Residue by residue: redesigning a two-helix minibinder against acetaldehyde dehydrogenase

The target is a bacterial acetaldehyde dehydrogenase, possibly a single domain of it, and the binder is a 63-residue minibinder.

Target sequence: MGTELDLTLAATVPIVTAVARSGTVSYAEVVSSISSKSASPGTRAGIDEFIETAAAALQVDGGAQRAKAIMVLNSAEPPIMMRNTVYCLVDGGVDHQRIESDVLAMVERVRESVPGYRLKQRIQFETFSSQNPLHIPETGKFTGSRVSVLVEVTGAGATS

Starting binder, the first template: MDDSQLTIAIKVLMAALEYLKDTPGGDDNKKKTPKIAKAVVSLFIKFLFRFFNRRRRRRRDRR

This is the structural model for those sequences.
Amino acid sequence: MGTELDLTLAATVPIVTAVARSGTVSYAEVVSSISSKSASPGTRAGIDEFIETAAAALQVDGGAQRAKAIMVLNSAEPPIMMRNTVYCLVDGGVDHQRIESDVLAMVERVRESVPGYRLKQRIQFETFSSQNPLHIPETGKFTGSRVSVLVEVTGAGATS
Amino acid sequence: MDDSQLTIAIKVLMAALEYLKDTPGGDDNKKKTPKIAKAVVSLFIKFLFRFFNRRRRRRRDRR
């Protein structure tokens, strides 16, 4: 469980930073999907550490004003290594194409060293206006953009 | 093997952080560059600290 936390943070915190340098990230959320075969007997204690440590890193190191991390165990067949969905709520007035090209360029730079690190789909953008805001139970209405980045980390799929 | 996952994590982090350092982004990158560099170093230190603690714990458990 510990090394999954390290990998999740390495794969996701820089994405939040890349977004945050182009706009104010009021909220970031990471959903880390991990193979259940990797889960250790102490999964509950590891989950609490994951949630607390990842949320703090997304804020302090990633630059989001608030953050949460969620771990999902999967039993997909064939087993997948790790997938991370990064959601960033970015205050309005940002250039989606700049954010997209910045994140894509960063991912491609990482792939030169780690070919198993990859986007699984195009970076998604959704805009929320004052006429059609996103409702957040804890903080109310949000206007701006939601950026969604889906990255997969394989230990080079052929290494095992 | 836990060590190979950590090695992958370090490689991902190092490459991503080099990109962020080498490629200024945004309109106010001059003011944000020192802040990004500080965050980069902080995250890397946290990774090393977790790696060091795991190795110490394994040695004690095995005796």

Everything here is computed, structures and outcomes alike: a structure prediction model scores each interface and that score decides how a mutant fares, with no laboratory measurement behind it.

The first mutant is V12E + F47N. Val12, in the binder's first helix, sits against the target's Ala10, Val110, Val114 and Tyr117, while Phe47, in the second helix, covers the target's Asp6, Leu9 and Ala10. The mutant ranks far worse, so the template stays as it is. The model no longer settles on a trustworthy docked arrangement, which leaves no new contacts to read. A likely contributor is the charge of Glu12, placed where the target offers mostly nonpolar surface, but the pair cannot be separated.

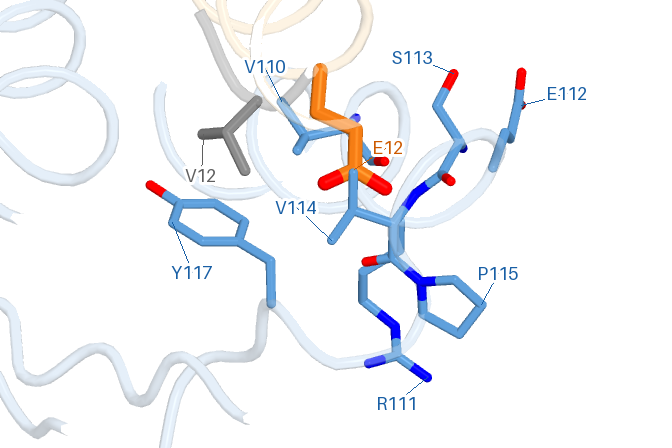
V12E laid onto the earlier pose, with the old side chain in gray, the new one in orange and target residues including Val110, Val114 and Tyr117 in blue. Throughout, dashed lines are the polar contacts of just the one model drawn; the description keeps to bonds found in a majority of the models.

Next comes Y19W + A39G. Tyr19, near the end of the first helix, hydrogen-bonds to Asp102 of the target and touches Asp102, Ala105, Met106 and Arg109. Ala39, in the second helix, rests on the target's Asp61. This mutant is predicted to bind more tightly and becomes the new template. Trp19 gives up the hydrogen bonds but keeps all four neighbors and adds the target's Ala18 and Arg21, while Gly39 only grazes Val60 and Asp61. The larger aromatic surface of tryptophan probably helps, though the contribution of Gly39 is not isolated.

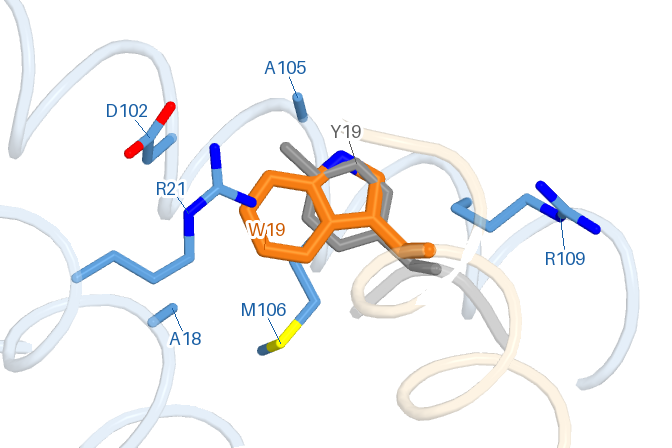
Y19W beside the target's Ala18, Arg21, Asp102, Ala105, Met106 and Arg109.

The mutant L13K + K32A changes one residue in each helix. Leu13 lies against the target's Ala10 and Pro14, and Lys32 makes only marginal contact with Ala20 and Gly23. The modelled interaction gets much weaker, and the template is kept. Again the prediction offers no dependable pose. Lysine's charge suits the nonpolar Ala10 and Pro14 poorly, which may be part of the cause, but the loss of Lys32 could also contribute.

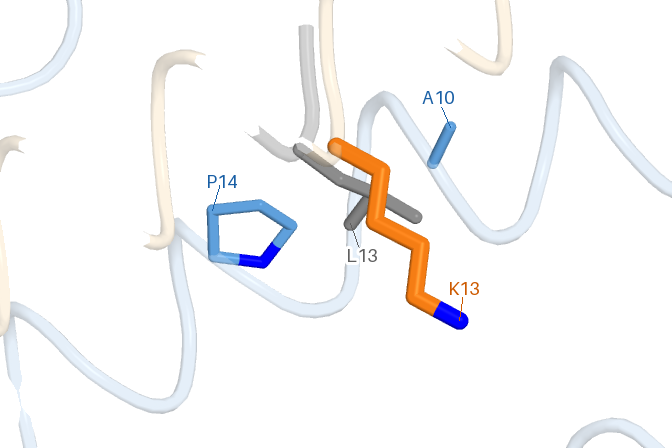
L13K near the target's Ala10 and Pro14.

Q5N + D28P follows. Gln5, early in the first helix, hydrogen-bonds to the target's Thr3 and also touches Leu7. Asp28, at the start of the second helix, has no steady partner on the target. The mutant comes out level with the template, which is therefore retained. Asn5 keeps the Thr3 hydrogen bond and the Leu7 contact, and its side chain adds a hydrogen bond to the backbone of the target's Ala156. Pro28 touches nothing. Asparagine is shorter but carries the same amide group, which fits the unchanged result.

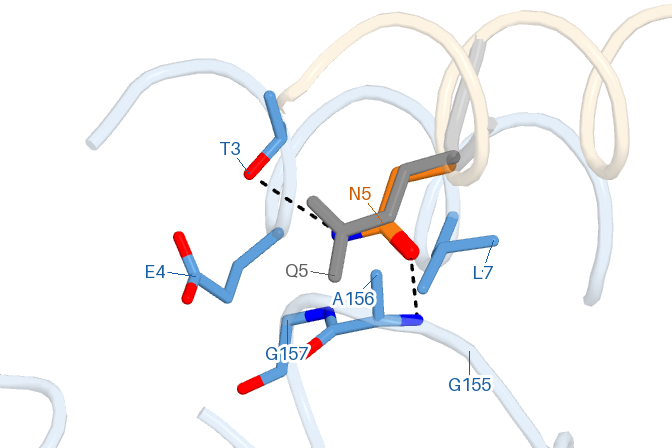
Q5N with the target's Thr3, Leu7 and Ala156 among the residues drawn.

In A16I + V40L, both substitutions add bulk. Ala16, in the first helix, meets the target's Pro14 and Met106, and Val40, in the second, meets Pro14 and Thr17. The mutant is expected to be a weaker binder, so the template does not change. Ile16 gains Val110 and Leu40 gains Val13, yet elsewhere Gln5 loses Leu7, Leu13 loses Pro14 and Leu20 loses Thr17. The added bulk may disturb the neighboring packing, and more contact at the altered positions does not make up for it.

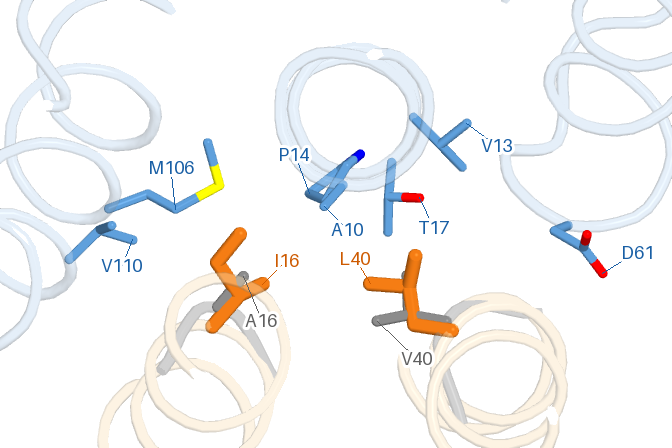
V40L and A16I, with the target's Val13, Pro14, Thr17, Met106 and Val110 among the residues drawn.

L6M + L13Y alters two leucines of the first helix. Leu6 touches the target's Asp6, and Leu13 touches Ala10 and Pro14. The mutant ranks worse and is set aside. Met6 moves its contact to Thr3. Tyr13 hydrogen-bonds to the backbone of Ala10 but no longer reaches Pro14. The binder's Arg50 and Arg54 differ in fate: Arg54 gains a salt bridge to the target's Asp6, yet Ala9, Ala16 and Phe47 each lose a contact. Tyrosine is larger and more polar than leucine, so it may fit this spot less well, but Met6 could share the cost.

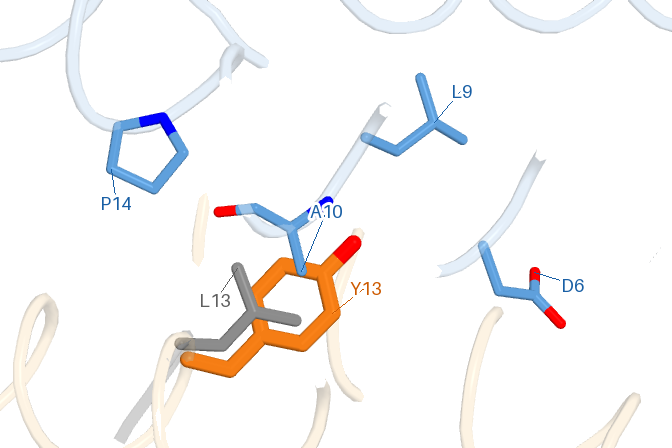
L13Y near the target's Asp6, Leu9, Ala10 and Pro14.

D22E + L43K is the next mutant. Asp22, at the end of the first helix, forms a salt bridge with the target's Arg109, and Leu43, in the second helix, covers Leu9, Val13 and Asp61. In the prediction this mutant comes out behind, and the template holds. Glu22 preserves the salt bridge. Lys43 merely brushes Val60 and Asp61, and the whole pose shifts. The likelier weakness is the exchange of a nonpolar side chain for a charged one beside Leu9 and Val13, despite the nearby acid.

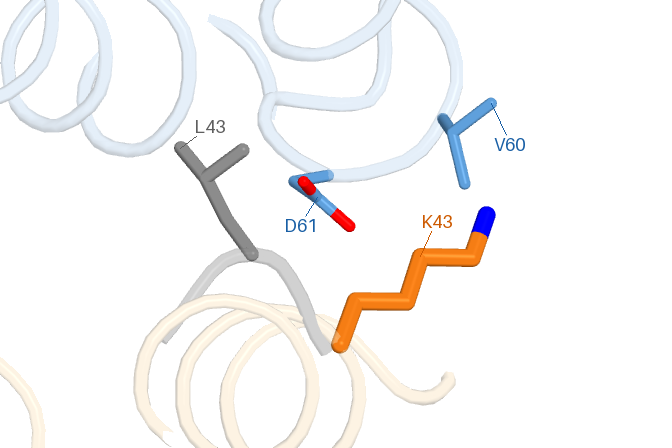
L43K, with the old binder laid onto the new pose and the target's Val60 and Asp61 drawn.

The mutant L6I + V40Y returns to two positions already seen. Leu6 still touches the target's Asp6, and Val40 touches Pro14 and Thr17. The predicted binding is weaker, and the template remains in place. Ile6 keeps Asp6 and adds Thr3. Tyr40 gains Val13, Asp61 and a hydrogen bond to Thr17, but Leu13 loses both Ala10 and Pro14, and Ala16 loses Met106. A plausible reading is that the bulky Tyr40 crowds the helices and costs the first helix some of its contacts.

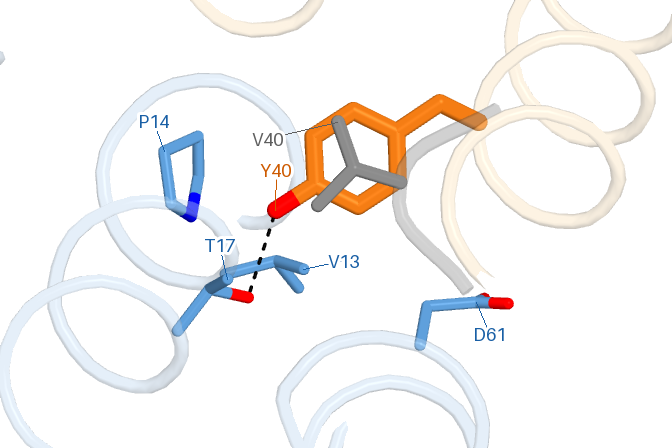
V40Y with the target's Val13, Pro14, Thr17 and Asp61.

N29Y + G39Y puts two tyrosines into the second helix. Asn29 lightly touches the target's Arg21 and Arg98, and Gly39 lightly touches Val60 and Asp61. The mutant ranks worse than the template, which is kept. Tyr29 has no steady contact at all, while Tyr39 reaches Leu9. Around them, Leu36 is not yet present, and the template's Ile36 loses Ala20, while Val40 loses Thr17. Size at position 39, where glycine leaves room, is a reasonable suspect, but Tyr29 cannot be excluded.

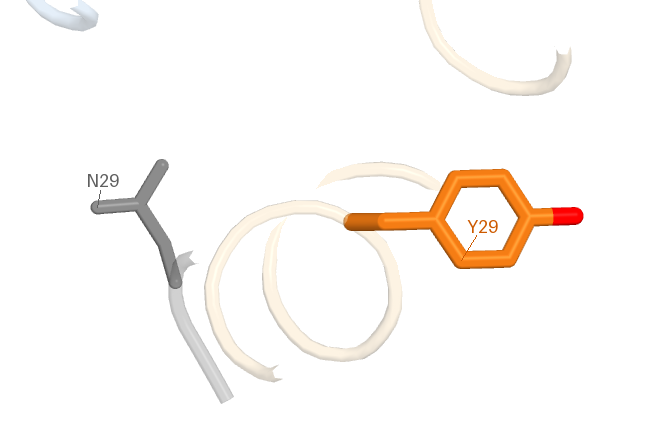
N29Y, with the old binder laid onto the new pose; no target residue is close enough to be drawn.

L20Q + G26R changes the last part of the first helix and the loop after it. Leu20 packs against the target's Thr17, and Gly26 touches nothing. The modelled interaction weakens, so the template carries on. Gln20 only skims Thr17. Arg26 forms a salt bridge with Asp102 but also sits close to Arg21 and Arg98, whose like charge probably offsets some of that gain. Trp19 loses its contact with Asp102 as well.

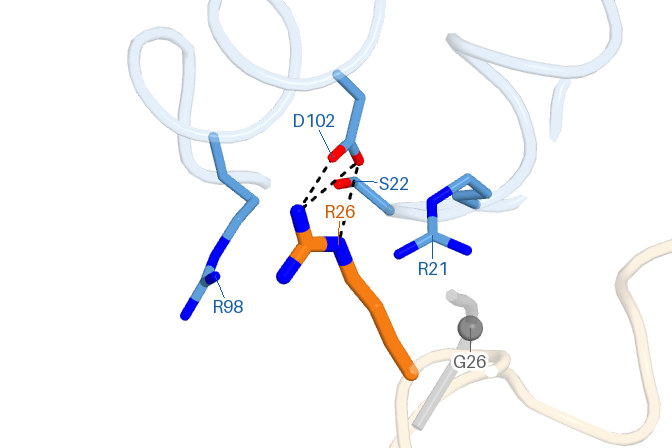
G26R with the target's Arg21, Ser22, Arg98 and Asp102.

With Q5M + E18I, two polar residues of the first helix become nonpolar. Gln5 hydrogen-bonds to the target's Thr3 and touches Leu7, and Glu18 makes slight contact with Arg109. The result is about even with the template, which stays. Met5 loses the hydrogen bond but touches Thr3, Glu4, Leu7 and Met81, and Ile18 lies against Arg109. The broader nonpolar contact of methionine may compensate for the lost hydrogen bond.

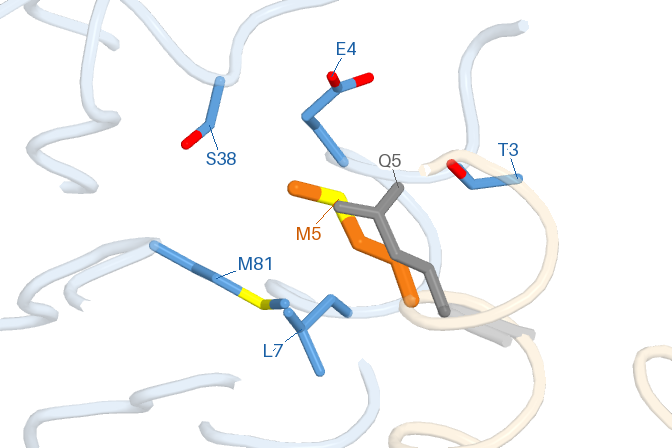
Q5M with the target's Thr3, Glu4, Leu7, Ser38 and Met81.

M1D + I36L pairs the binder's first residue, which touches nothing, with Ile36 of the second helix, which lies against the target's Thr17, Ala20 and Arg21. This mutant ranks better and becomes the template. Asp1 is still free of the target, and Leu36 keeps the same three neighbors as Ile36. The one recorded gain is a hydrogen bond from the side chain of Lys32 to the backbone of the target's Ala20. The contacts at the altered positions do not explain the improvement.

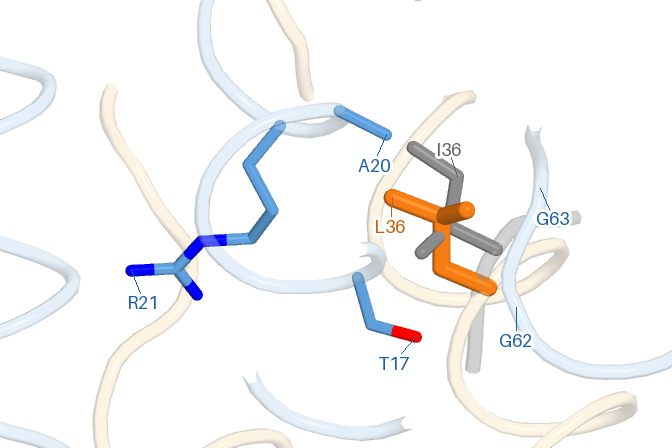
I36L with the target's Thr17, Ala20, Arg21, Gly62 and Gly63.

In D3M + E18Y, Asp3 has no steady contact with the target, whereas Glu18, in the new template, forms a salt bridge with Arg109. The mutant is predicted to bind about as well as the template, which is not replaced. Met3 also touches nothing, and Tyr18 barely meets Arg109. The salt bridge at position 18 therefore seems to carry little weight in the prediction, unless Met3 hides its loss.

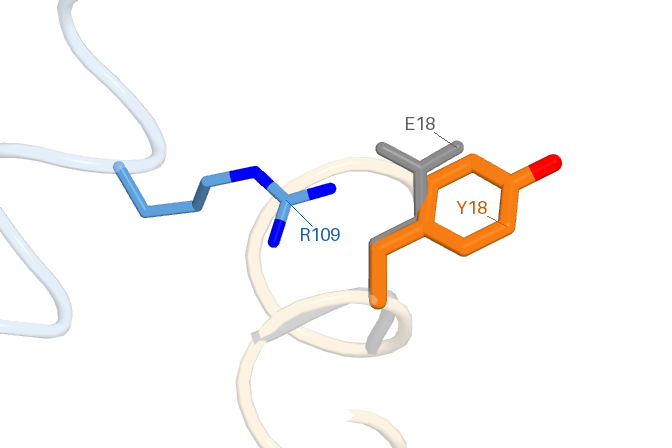
E18Y with the target's Arg109.

L13P + F47G alters both helices. Leu13 packs against the target's Ala10 and Pro14, and Phe47 against Asp6 and Leu9. The mutant is expected to be a far weaker binder, and the template is unchanged. No reliable pose emerges. Proline tends to break a helix when placed in its middle, and glycine removes the whole side chain at 47, so either could be responsible.

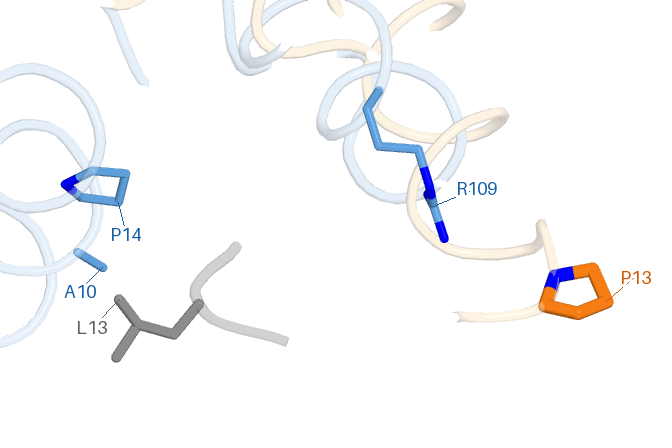
L13P laid onto the earlier pose, with the target's Ala10, Pro14 and Arg109.

W19I + D28W replaces Trp19, which touches the target's Ala18, Arg21, Asp102, Ala105, Met106 and Arg109, and Asp28, which touches nothing. The mutant falls behind in the prediction, leaving the template in place. Ile19 keeps only Ala105, Met106 and Arg109. Trp28 finds Arg21, Ser22 and Gly23, but this does not offset the losses. The smaller, nonaromatic side chain at 19 is the probable reason.

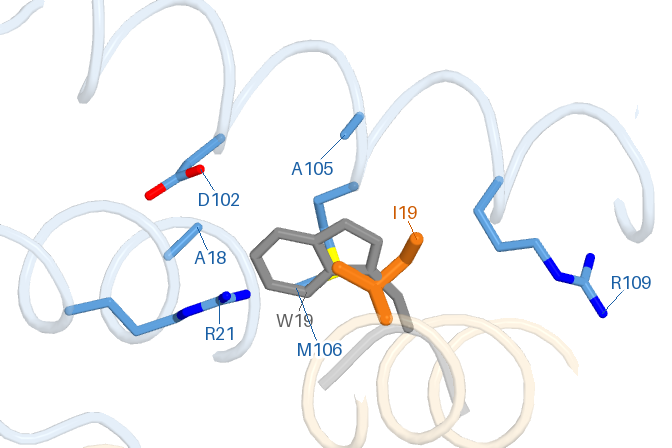
W19I with the target's Ala18, Arg21, Asp102, Ala105, Met106 and Arg109.

V12I + F47Q revisits the two positions of the first mutant. Val12 touches the target's Ala10, Val110, Val114 and Tyr117, and Phe47 touches Asp6 and Leu9. The modelled interaction gets stronger, and this mutant is the new template. Ile12 keeps all four neighbors. Gln47 gives up Leu9 but stays against Asp6 and hydrogen-bonds through its side chain to that residue's backbone. Isoleucine's extra bulk in a nonpolar setting and the new hydrogen bond are both plausible helps, and they cannot be told apart.

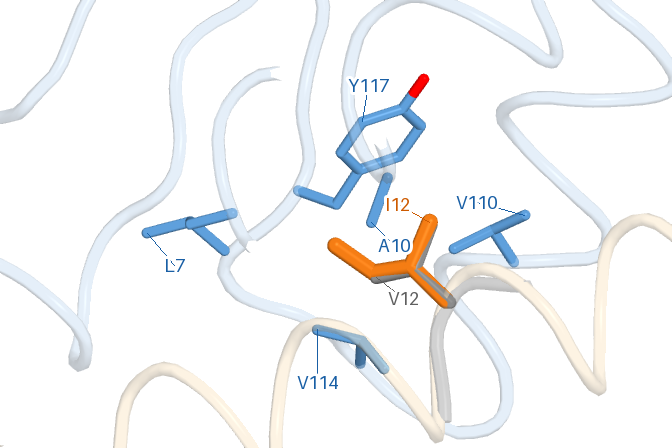
V12I with the target's Leu7, Ala10, Val110, Val114 and Tyr117.

The mutant I45A + R50H lies wholly in the second helix. Ile45 does not touch the target. Arg50 forms a salt bridge with the target's Asp6 and hydrogen-bonds to the backbone of Met1. The prediction is far worse, and the template is retained. Ala45 and His50 both lack steady contacts, and Asp2 loses its backbone hydrogen bond to Thr3. Losing the arginine's charge next to Asp6 is the most direct explanation, although Ile45 may matter inside the binder.

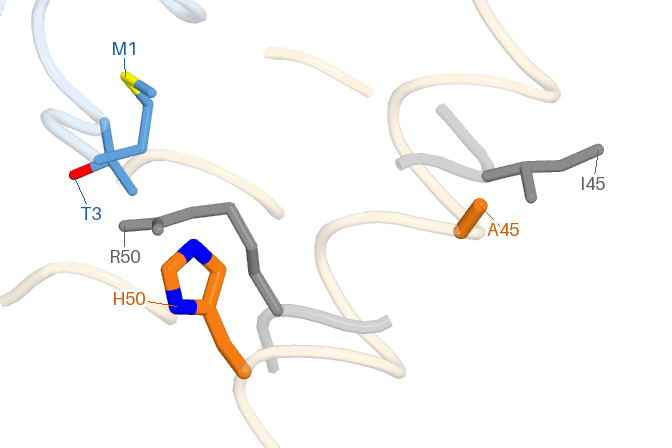
R50H and I45A, with the old binder laid onto the new pose and the target's Met1 and Thr3 drawn.

E18A + V40L removes Glu18, which forms a salt bridge with the target's Arg109, and enlarges Val40, which touches Thr17. The outcome is roughly the same as the template's, so nothing is carried forward. Ala18 barely reaches Arg109, while Leu40 keeps Thr17 and gains Pro14. The small gain and the small loss may cancel, or neither may count for much.

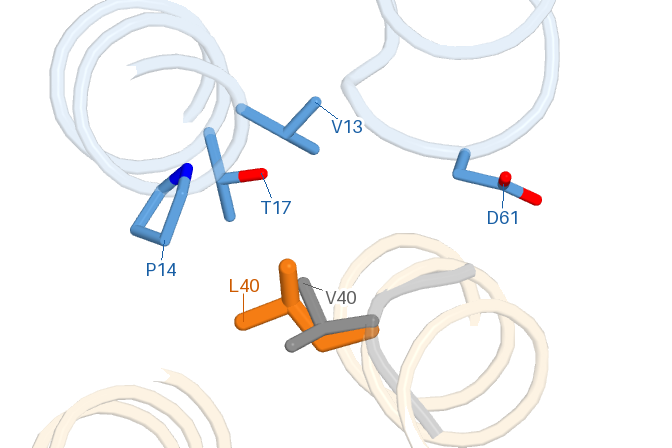
V40L with the target's Val13, Pro14, Thr17 and Asp61.

D2S + V40Y begins from Asp2, which hydrogen-bonds to the target's Thr3 through both side chain and backbone, and from Val40 against Thr17. The mutant ranks far worse, and the template stands. Ser2 has no steady contact with the target. Tyr40 touches Val13 and Pro14 but leaves Thr17. The lost hold on Thr3 and the bulk of Tyr40 are both candidates for the drop.

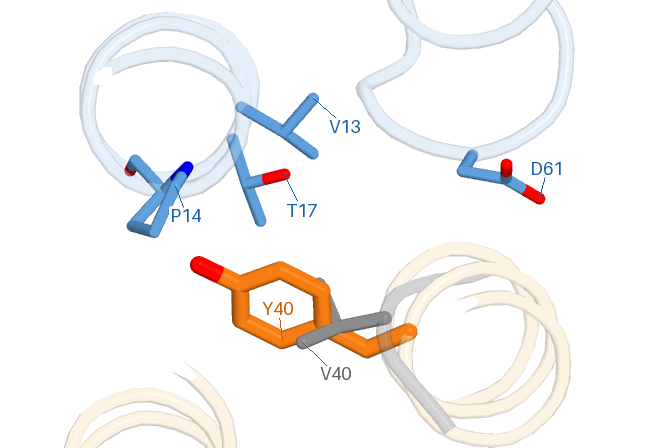
V40Y with the target's Val13, Pro14, Thr17 and Asp61.

The best design overall is thus the template set by V12I + F47Q. It differs from the start by M1D, V12I, Y19W, I36L, A39G and F47Q, and it ranks far better than the start, with a confident predicted interface.

Final binder sequence: DDDSQLTIAIKILMAALEWLKDTPGGDDNKKKTPKLAKGVVSLFIKQLFRFFNRRRRRRRDRR

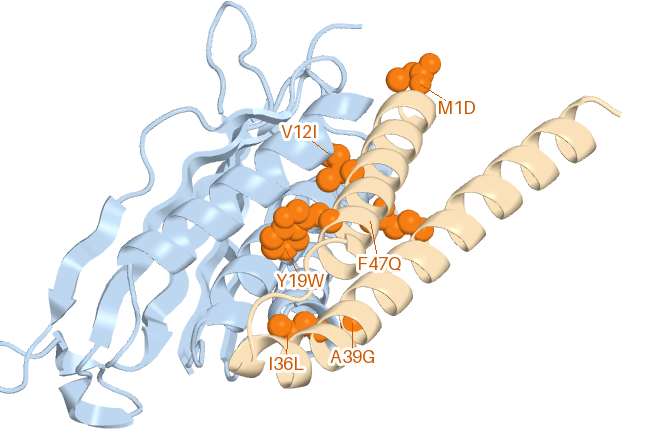
The whole final complex, target in pale blue and binder in pale orange, with the side chains that differ from the start as orange spheres.

Taken together, the predictions favor a binder whose first helix presents a nonpolar face to this target. Position 12 wants a branched nonpolar side chain against Ala10, Val110, Val114 and Tyr117, and isoleucine is the best-ranked choice so far. Position 13 favors leucine, since every mutant with lysine, tyrosine or proline there falls behind, though always with a second substitution. Position 19 favors tryptophan, which spans the target's Ala18, Arg21, Asp102, Ala105, Met106 and Arg109.

In the second helix, position 36 accepts leucine and position 43 appears to need a nonpolar side chain. Position 40 is best kept modest in size: leucine gives mixed results, and both mutants with tyrosine rank worse. Position 47 works as glutamine but not, in the pairs tried, as asparagine or glycine, so polarity alone does not decide it.

Polar contacts matter most, it seems, around the target's Thr3 and Asp6, where Asp2 and Arg50 of the binder are worth keeping. Positions 5 and 18 look tolerant. The predictions advise against charge in the nonpolar patches, proline within the first helix, large side chains at positions 39 and 40, and new arginines near the target's Arg21 and Arg98. Because the substitutions came in pairs, each of these lessons is a lead to test singly.